# Designing an antibody Fv against a MazG-like protein

The target is an NTP pyrophosphohydrolase MazG-like domain-containing protein: MVDLQKQIDTWIKSHGGYWPPLSMLSAVLEELGELSKEINYVEGYKPRKENHLSHSIGEELADTVFALICIANHYQINLQEELRKVLKKYSNRDANRFT

Starting Fv, numbered sequentially along each chain: VH: QVQLVQSGAEVKKPGSSVKVSCKASGGTANNYAINWVRQAPGQGLEWMGGIFLIEDYKNYAQKFQGRVTITADKSTSTAYMELSSLRSEDTAVYYCARYTGPGPYYDKYEVVWGQGTTVTVSS VL: QSVLTQPPSASGTPGQRVTISCSGSSSISSRYIFNWYQQLPGTAPKLLIYDNNKRASGVPDRFSGSKSGTSASLAISGLQSEDEADYYCAARDKYTTGEVFGGGIKLTVL

Folding the sequences together gives this model.
Amino acid sequence: MVDLQKQIDTWIKSHGGYWPPLSMLSAVLEELGELSKEINYVEGYKPRKENHLSHSIGEELADTVFALICIANHYQINLQEELRKVLKKYSNRDANRFT
Amino acid sequence: QVQLVQSGAEVKKPGSSVKVSCKASGGTANNYAINWVRQAPGQGLEWMGGIFLIEDYKNYAQKFQGRVTITADKSTSTAYMELSSLRSEDTAVYYCARYTGPGPYYDKYEVVWGQGTTVTVSS
Amino acid sequence: QSVLTQPPSASGTPGQRVTISCSGSSSISSRYIFNWYQQLPGTAPKLLIYDNNKRASGVPDRFSGSKSGTSASLAISGLQSEDEADYYCAARDKYTTGEVFGGGIKLTVL
Repeated sequence: MVDLQKQIDTWIKSHGGYWPPLSMLSAVLEELGELSKEINYVEGYKPRKENHLSHSIGEELADTVFALICIANHYQINLQEELRKVLKKYSNRDANRFT
Repeated sequence: QVQLVQSGAEVKKPGSSVKVSCKASGGTANNYAINWVRQAPGQGLEWMGGIFLIEDYKNYAQKFQGRVTITADKSTSTAYMELSSLRSEDTAVYYCARYTGPGPYYDKYEVVWGQGTTVTVSS
Repeated sequence: QSVLTQPPSASGTPGQRVTISCSGSSSISSRYIFNWYQQLPGTAPKLLIYDNNKRASGVPDRFSGSKSGTSASLAISGLQSEDEADYYCAARDKYTTGEVFGGGIKLTVL
């Protein structure tokens, strides 16, 4: 995760830099919509439009994560450490239920 | 209607610096970027960098990093681009352009260009 | 060494349809968004098409844009003499602010 955040930061800066945080949030919302469309297609809830190129769920997931990493990089947040904290928080809550 | 008015033409010696101004008038958008794009004689367009005025958030093309400085004065709605260590290859028309991109504040992408500022670098 | 490649020139006659191409290099991903600019002689560029296929304000509906993979096209129907200009495609990754421009194409109306 930290290596990917650094690689993305280098790439963004060589391509004109980041959008402001609220614009990046809008980008995340767009990627979630695209992911939703691909899941609906794969699960058979919605027919794919003929003029729309097929994308994998993996590609849409990666685009979504890329957008989230842009926000994290802007705020200088270490996502790996934040995910570890979340896992620890949920593990500690559940551990106390059986005593 | 938004209008962008740039400072006048300049003739500069190699090794010097130039500072071009871009004043925005009219319009109602509060969150936009001013970008700088140059065009050498007989050549295409080249993005140099930009600033989001409200956030004072700046981005530079890698090619110009270290030579270009972009600033803004919110009270006068004026952006500035300064290019240092000028060389003959920097002879170009320098444009400012106001970008209102897609995002939570806007539902469409708009670009308005200034008239251009000719910078000639000669000995 | 352009990331975007345009033919150097194109021509058409009044009333016809002309299509102007823009090819992305291998460094262009499917995520890139294309804009099109018109530059009349001696003037600043003007936005025609944004977000691949959306017309800017005041642009006639005879201008249309499309994207196929990493390439883009600008179509001009009902060609008029005032359409003689240079046309630039530009691409931007959705997550960056910098645009990369094609080399431009000179459209001549015969």

All structures and effects here come from computation, not from experiment.

## The target's G16–P20 loop

The first mutant combines heavy-chain G103N and light-chain T97D. G103 grazes target S23, while T97 hydrogen-bonds to the backbone of target G16 and G17 and rests on W19. The pair is a predicted loss for binding, so the starting Fv remains the working design. No reliable pose emerges. Aspartate may sit poorly beside backbone carbonyls, but either change could be responsible.

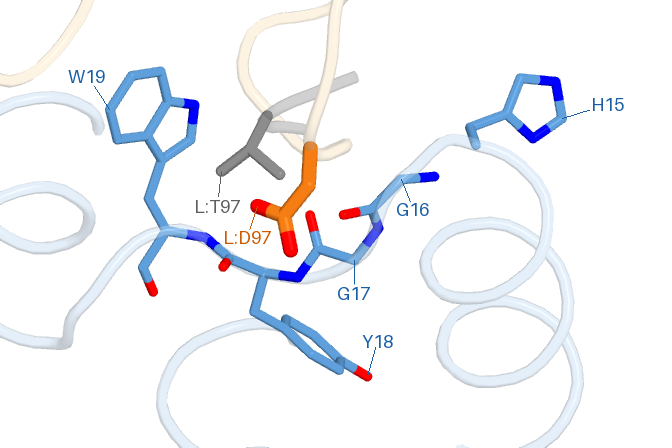
Light-chain T97D overlaid on the earlier pose, with the old side chain gray, the new one orange and target H15–W19 blue. The close-ups each come from a single predicted structure, whose polar contacts are dashed; the text follows the consensus of the predictions, so the two can differ.

Next come heavy-chain Y57V and light-chain D93F. Y57, in CDR-H2, hydrogen-bonds to the target Y18 backbone and contacts Y18, W19, P20 and H74; D93, in CDR-L3, touches target W11. With these changes, predicted affinity increases, and both enter the working design. V57 keeps only target P20, and light-chain Y95 and T96 shed some contacts, but F93 reaches target W11 and F66. Replacing a carboxylate with a ring between these aromatics plausibly outweighs the losses.

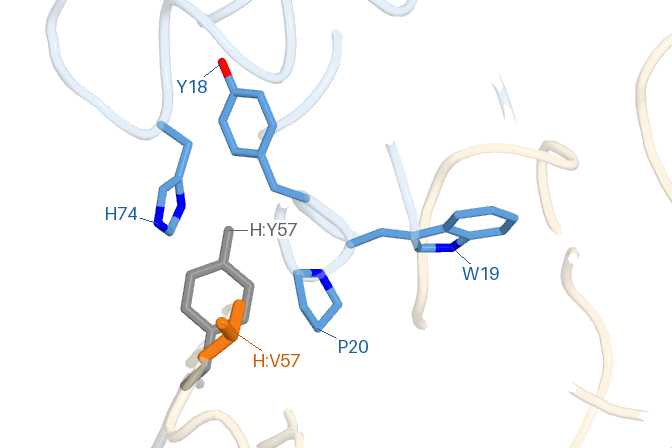
Heavy-chain Y57V beside target Y18, W19, P20 and H74.

Heavy-chain P104D replaces a CDR-H3 proline lying against target W19 and S26, while light-chain T97S trims the residue bonded to target G16 and G17. Affinity is estimated to be close to that of the working design, which stays as it is. D104 finds no lasting partner, but S97 preserves the hydrogen bonds. New ones, from heavy-chain P102 to target S23 and light-chain G98 to target G16, may offset the lost packing.

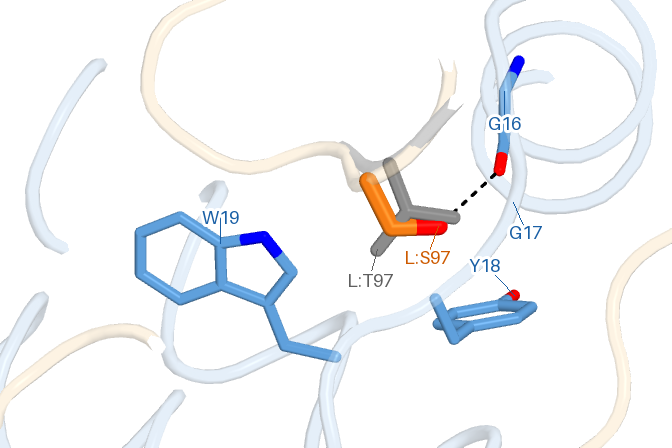
Light-chain T97S beside target G16–W19.

## The target's acidic patch and the surface around H15

Light-chain R31Y and G98T alter a CDR-L1 arginine salt-bridged to target E59 and D63 and a glycine that skims target G16. Together they are a large predicted loss for binding and are dropped. The complex cannot be modelled confidently. Tyrosine lacks the charge to pair with those acids, and threonine may crowd the loop.

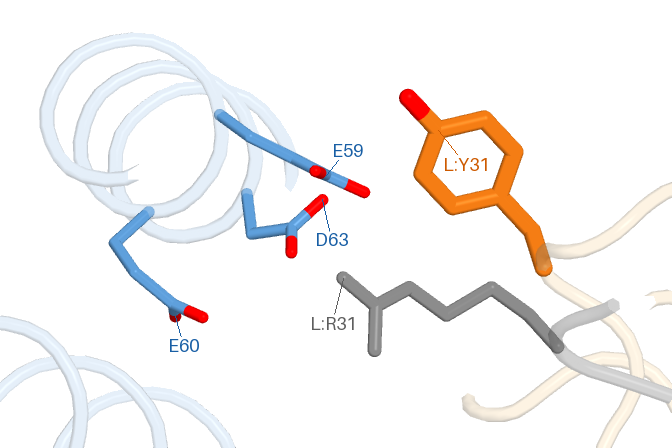
Light-chain R31Y near target E59, E60 and D63.

The next mutant carries heavy-chain G103L and light-chain T96A. G103 has no stable contact; T96 touches target H15 and hydrogen-bonds to its backbone and to W19. Modelled affinity rises, and both changes join the working design. L103 reaches target L22, while A96 retains the H15 packing and the bond from its own backbone to W19. Light-chain G98 now bonds to the target H15 backbone, and light-chain R92 and Y95 pick up target W19 and A67, respectively. Added hydrophobic contact, a better-seated loop or both could explain this.

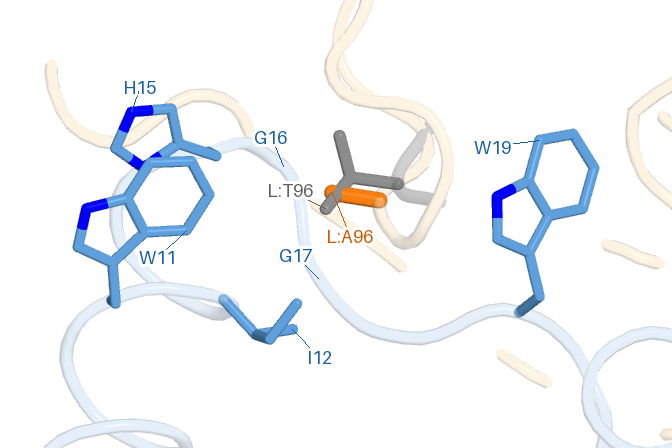
Light-chain T96A with target W11, H15, G16 and W19.

Light-chain F93V and G98Y change the ring against target W11 and F66 and the glycine bonded to target H15. This mutant's affinity is estimated to be far below the working design's, and it is discarded. No dependable pose is found. Valine may be too short to span the aromatics, and tyrosine too bulky for the glycine's place.

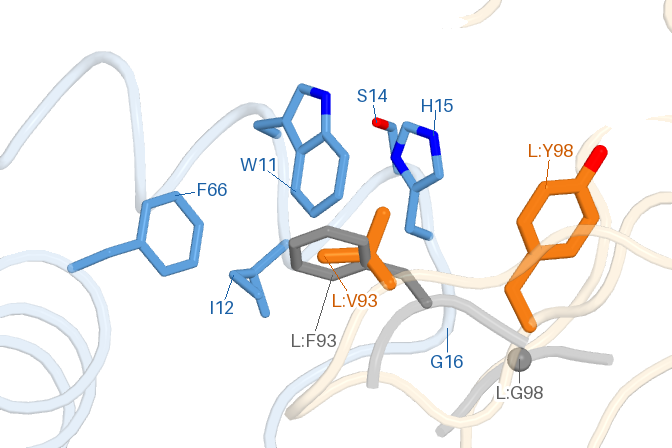
Light-chain F93V and G98Y around target W11, H15, G16 and F66.

## The rim and the surface around target P20

Heavy-chain Y105D comes with light-chain Y32L. Y105 makes no persistent target contact, and Y32 only brushes target W11 and H15. The pair is a large computed loss for binding and is not kept. Neither new residue engages the target. Light-chain F93 trades target F66 for H15, and light-chain R92 loses target W19, although light-chain T97 gains a bond to target G17. One or both tyrosines may support the binding loops indirectly.

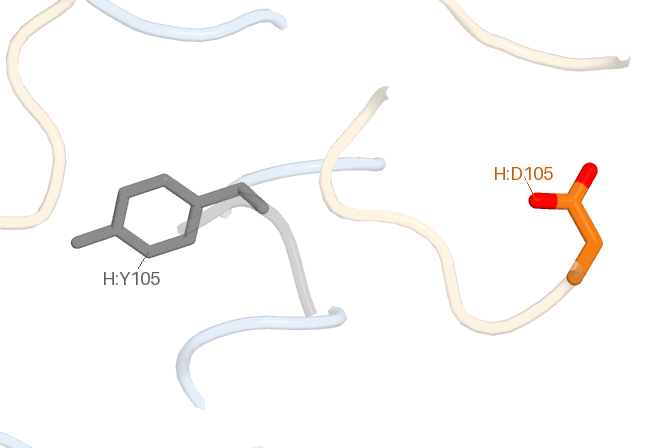
Heavy-chain Y105D, with the old binder overlaid on the new pose and no target residue close enough to draw.

Heavy-chain G101I, alone, enlarges a residue with no regular target partner. Predicted affinity decreases, so glycine stays. I101 only grazes target P20 and S23. Heavy-chain I54 replaces heavy-chain E55 against target P20, while heavy-chain L103 and P104 pick up target S26 and L22, respectively. These contacts do not explain the decline; perhaps the loop needs glycine's flexibility.

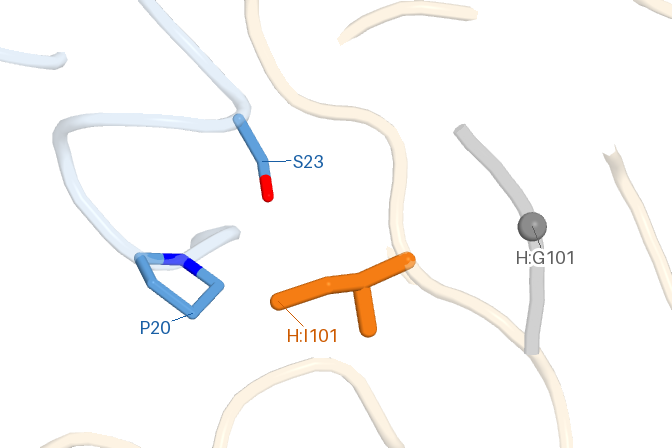
Heavy-chain G101I near target P20 and S23, with the old binder overlaid on the new pose.

Heavy-chain F52D and light-chain F93R replace two rings: F52 lies on target W19 and P20, and F93 on target W11 and F66. Estimated affinity is much lower than the working design's, and both phenylalanines stay. The mutant has no convincing placement, probably because charged groups are costly to bury against these nonpolar patches.

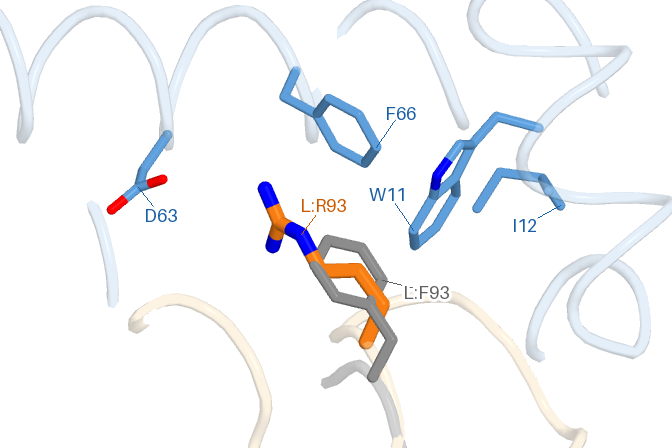
Light-chain F93R among target W11, I12, D63 and F66.

Heavy-chain V57S and P104L change residues touching target P20 and S26, respectively. They are a predicted loss for binding and are left behind. L104 still meets S26, whereas S57 lets go of P20. That suggests a role for nonpolar contact at position 57, though removing the proline could also matter.

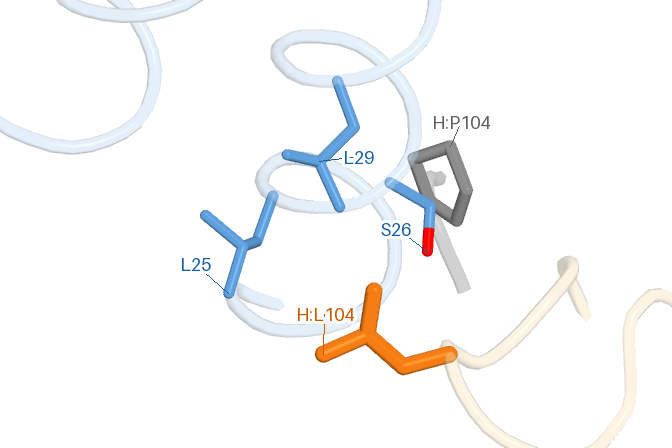
Heavy-chain P104L near target L25, S26 and L29, with the old binder overlaid on the new pose.

## The CDR3 loops and the target's helices

Light-chain Y95P replaces a tyrosine that sits against target M24, A27, E31, F66 and A67 and hydrogen-bonds to E31. Predicted affinity drops sharply, and the change is rejected. No trustworthy pose results. Proline offers neither the aromatic ring nor the hydrogen-bonding group, and it may also distort CDR-L3.

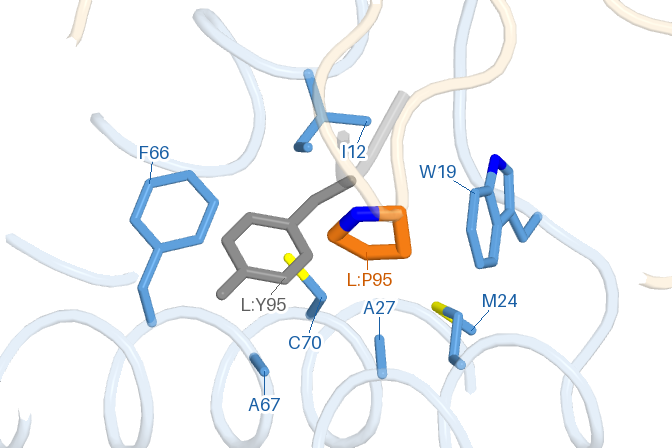
Light-chain Y95P among target M24, A27, F66 and A67.

Heavy-chain Y105K revisits the tyrosine that has no lasting target contact. This mutant's affinity is estimated to be lower, and the working design is unchanged. K105 also finds no steady partner, yet light-chain A96 and G98 lose their hold on target H15. This isolated change suggests an indirect, structural role for Y105.

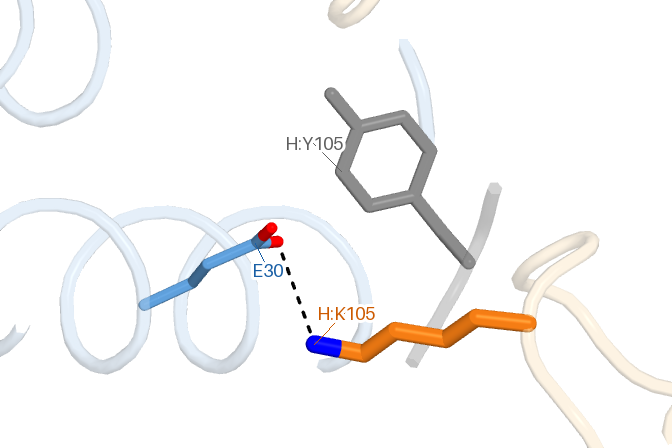
Heavy-chain Y105K near target E30, with the old binder overlaid on the new pose.

Light-chain R92L and G98N alter the arginine resting on target W19 and the glycine bonded to the target H15 backbone. The pair is a computed loss for binding and is set aside. L92 hardly reaches W19, while N98 keeps the backbone bond and adds packing on H15. Heavy-chain L103 gains target W19 and A27, and heavy-chain P104 also meets W19. The contacts give no clear explanation; losing the arginine's packing or straining the glycine's position may outweigh the additions.

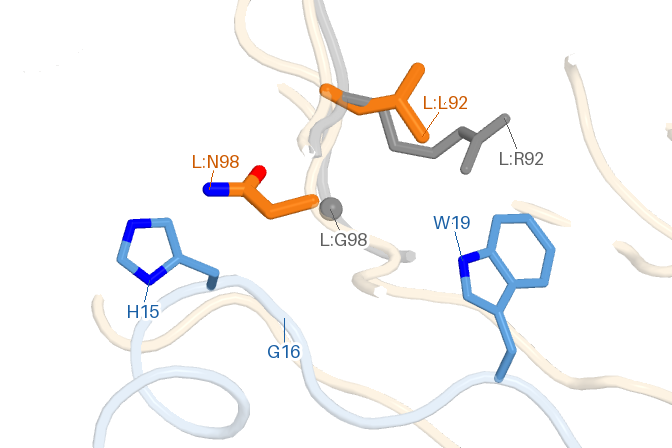
Light-chain G98N and R92L beside target H15, G16 and W19.

Heavy-chain N59L is paired with light-chain Y95E. N59 touches target G16 and G17 and hydrogen-bonds to the Y18 backbone; Y95 occupies the largely nonpolar pocket beside target E31. Modelled affinity falls steeply, and neither change is kept. The Fv cannot be placed with confidence. Leucine lacks asparagine's hydrogen-bonding amide, and glutamate likely repels E31, so either could contribute.

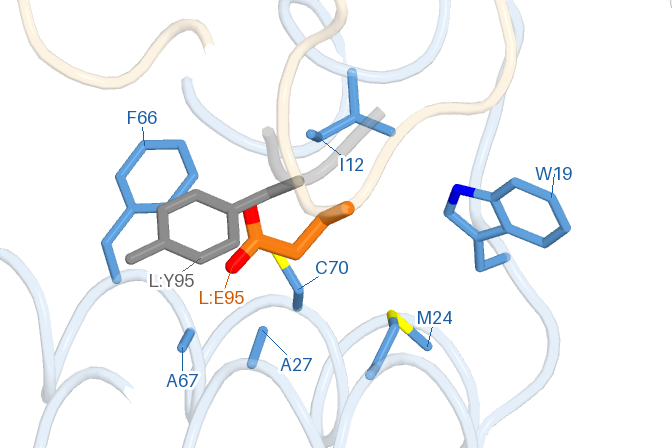
Light-chain Y95E among target M24, A27, F66 and A67.

Light-chain Y95H changes the same tyrosine, bonded to target E31 and surrounded by target M24, A27, F66 and A67. Affinity is estimated to be higher than the working design's, and the change is adopted. H95 gives up M24 and A27 but keeps the E31 bond and the packing on E31, F66 and A67. Light-chain R31 also gains a salt bridge to target E60. The smaller polar ring may let the light chain settle better against the acidic patch.

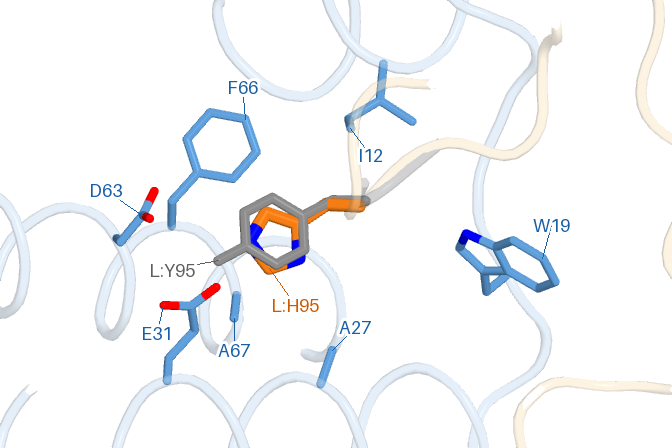
Light-chain Y95H with target A27, E31, D63, F66 and A67.

## The whole interface

The best design carries heavy-chain Y57V and G103L with light-chain D93F, Y95H and T96A: VH: QVQLVQSGAEVKKPGSSVKVSCKASGGTANNYAINWVRQAPGQGLEWMGGIFLIEDVKNYAQKFQGRVTITADKSTSTAYMELSSLRSEDTAVYYCARYTGPLPYYDKYEVVWGQGTTVTVSS VL: QSVLTQPPSASGTPGQRVTISCSGSSSISSRYIFNWYQQLPGTAPKLLIYDNNKRASGVPDRFSGSKSGTSASLAISGLQSEDEADYYCAARFKHATGEVFGGGIKLTVL

It is predicted to bind far better than the starting Fv, with moderate confidence in the modelled interface.

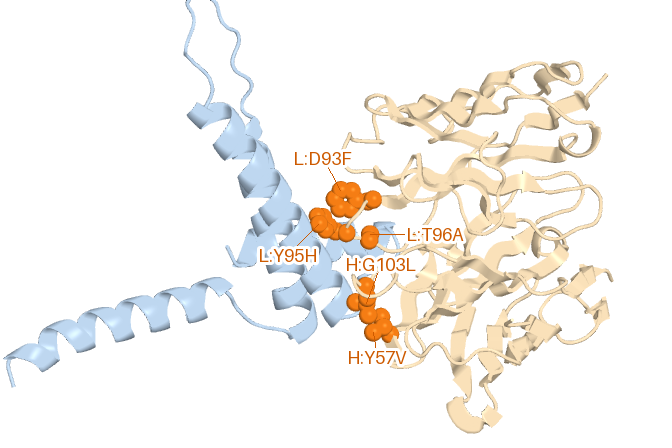
The final complex, with the target pale blue, the Fv pale orange and the changed side chains as orange spheres.

The predictions favor an interface built on light-chain CDR-L3: an aromatic ring at 93 against target W11 and F66, and a hydrogen-bonding ring at 95, preferably histidine, beside target E31. Small residues at light-chain 96–98 follow the target's H15–W19 stretch, while positive light-chain R31 and K94 pair with the acids at target E31, E60 and D63. On the heavy chain, nonpolar F52 and V57 cover the target's W19–P20 surface, and N59 bonds to the neighbouring target backbone.

They disfavor charge on the nonpolar patches, proline at light-chain 95, and replacing heavy-chain G101 or Y105 even though neither steadily touches the target. Every mutant that enlarges light-chain G98 also fares worse. Only light-chain 95 and heavy-chain 101 and 105 are changed alone, so the other preferences are inferred from paired changes or modelled contacts.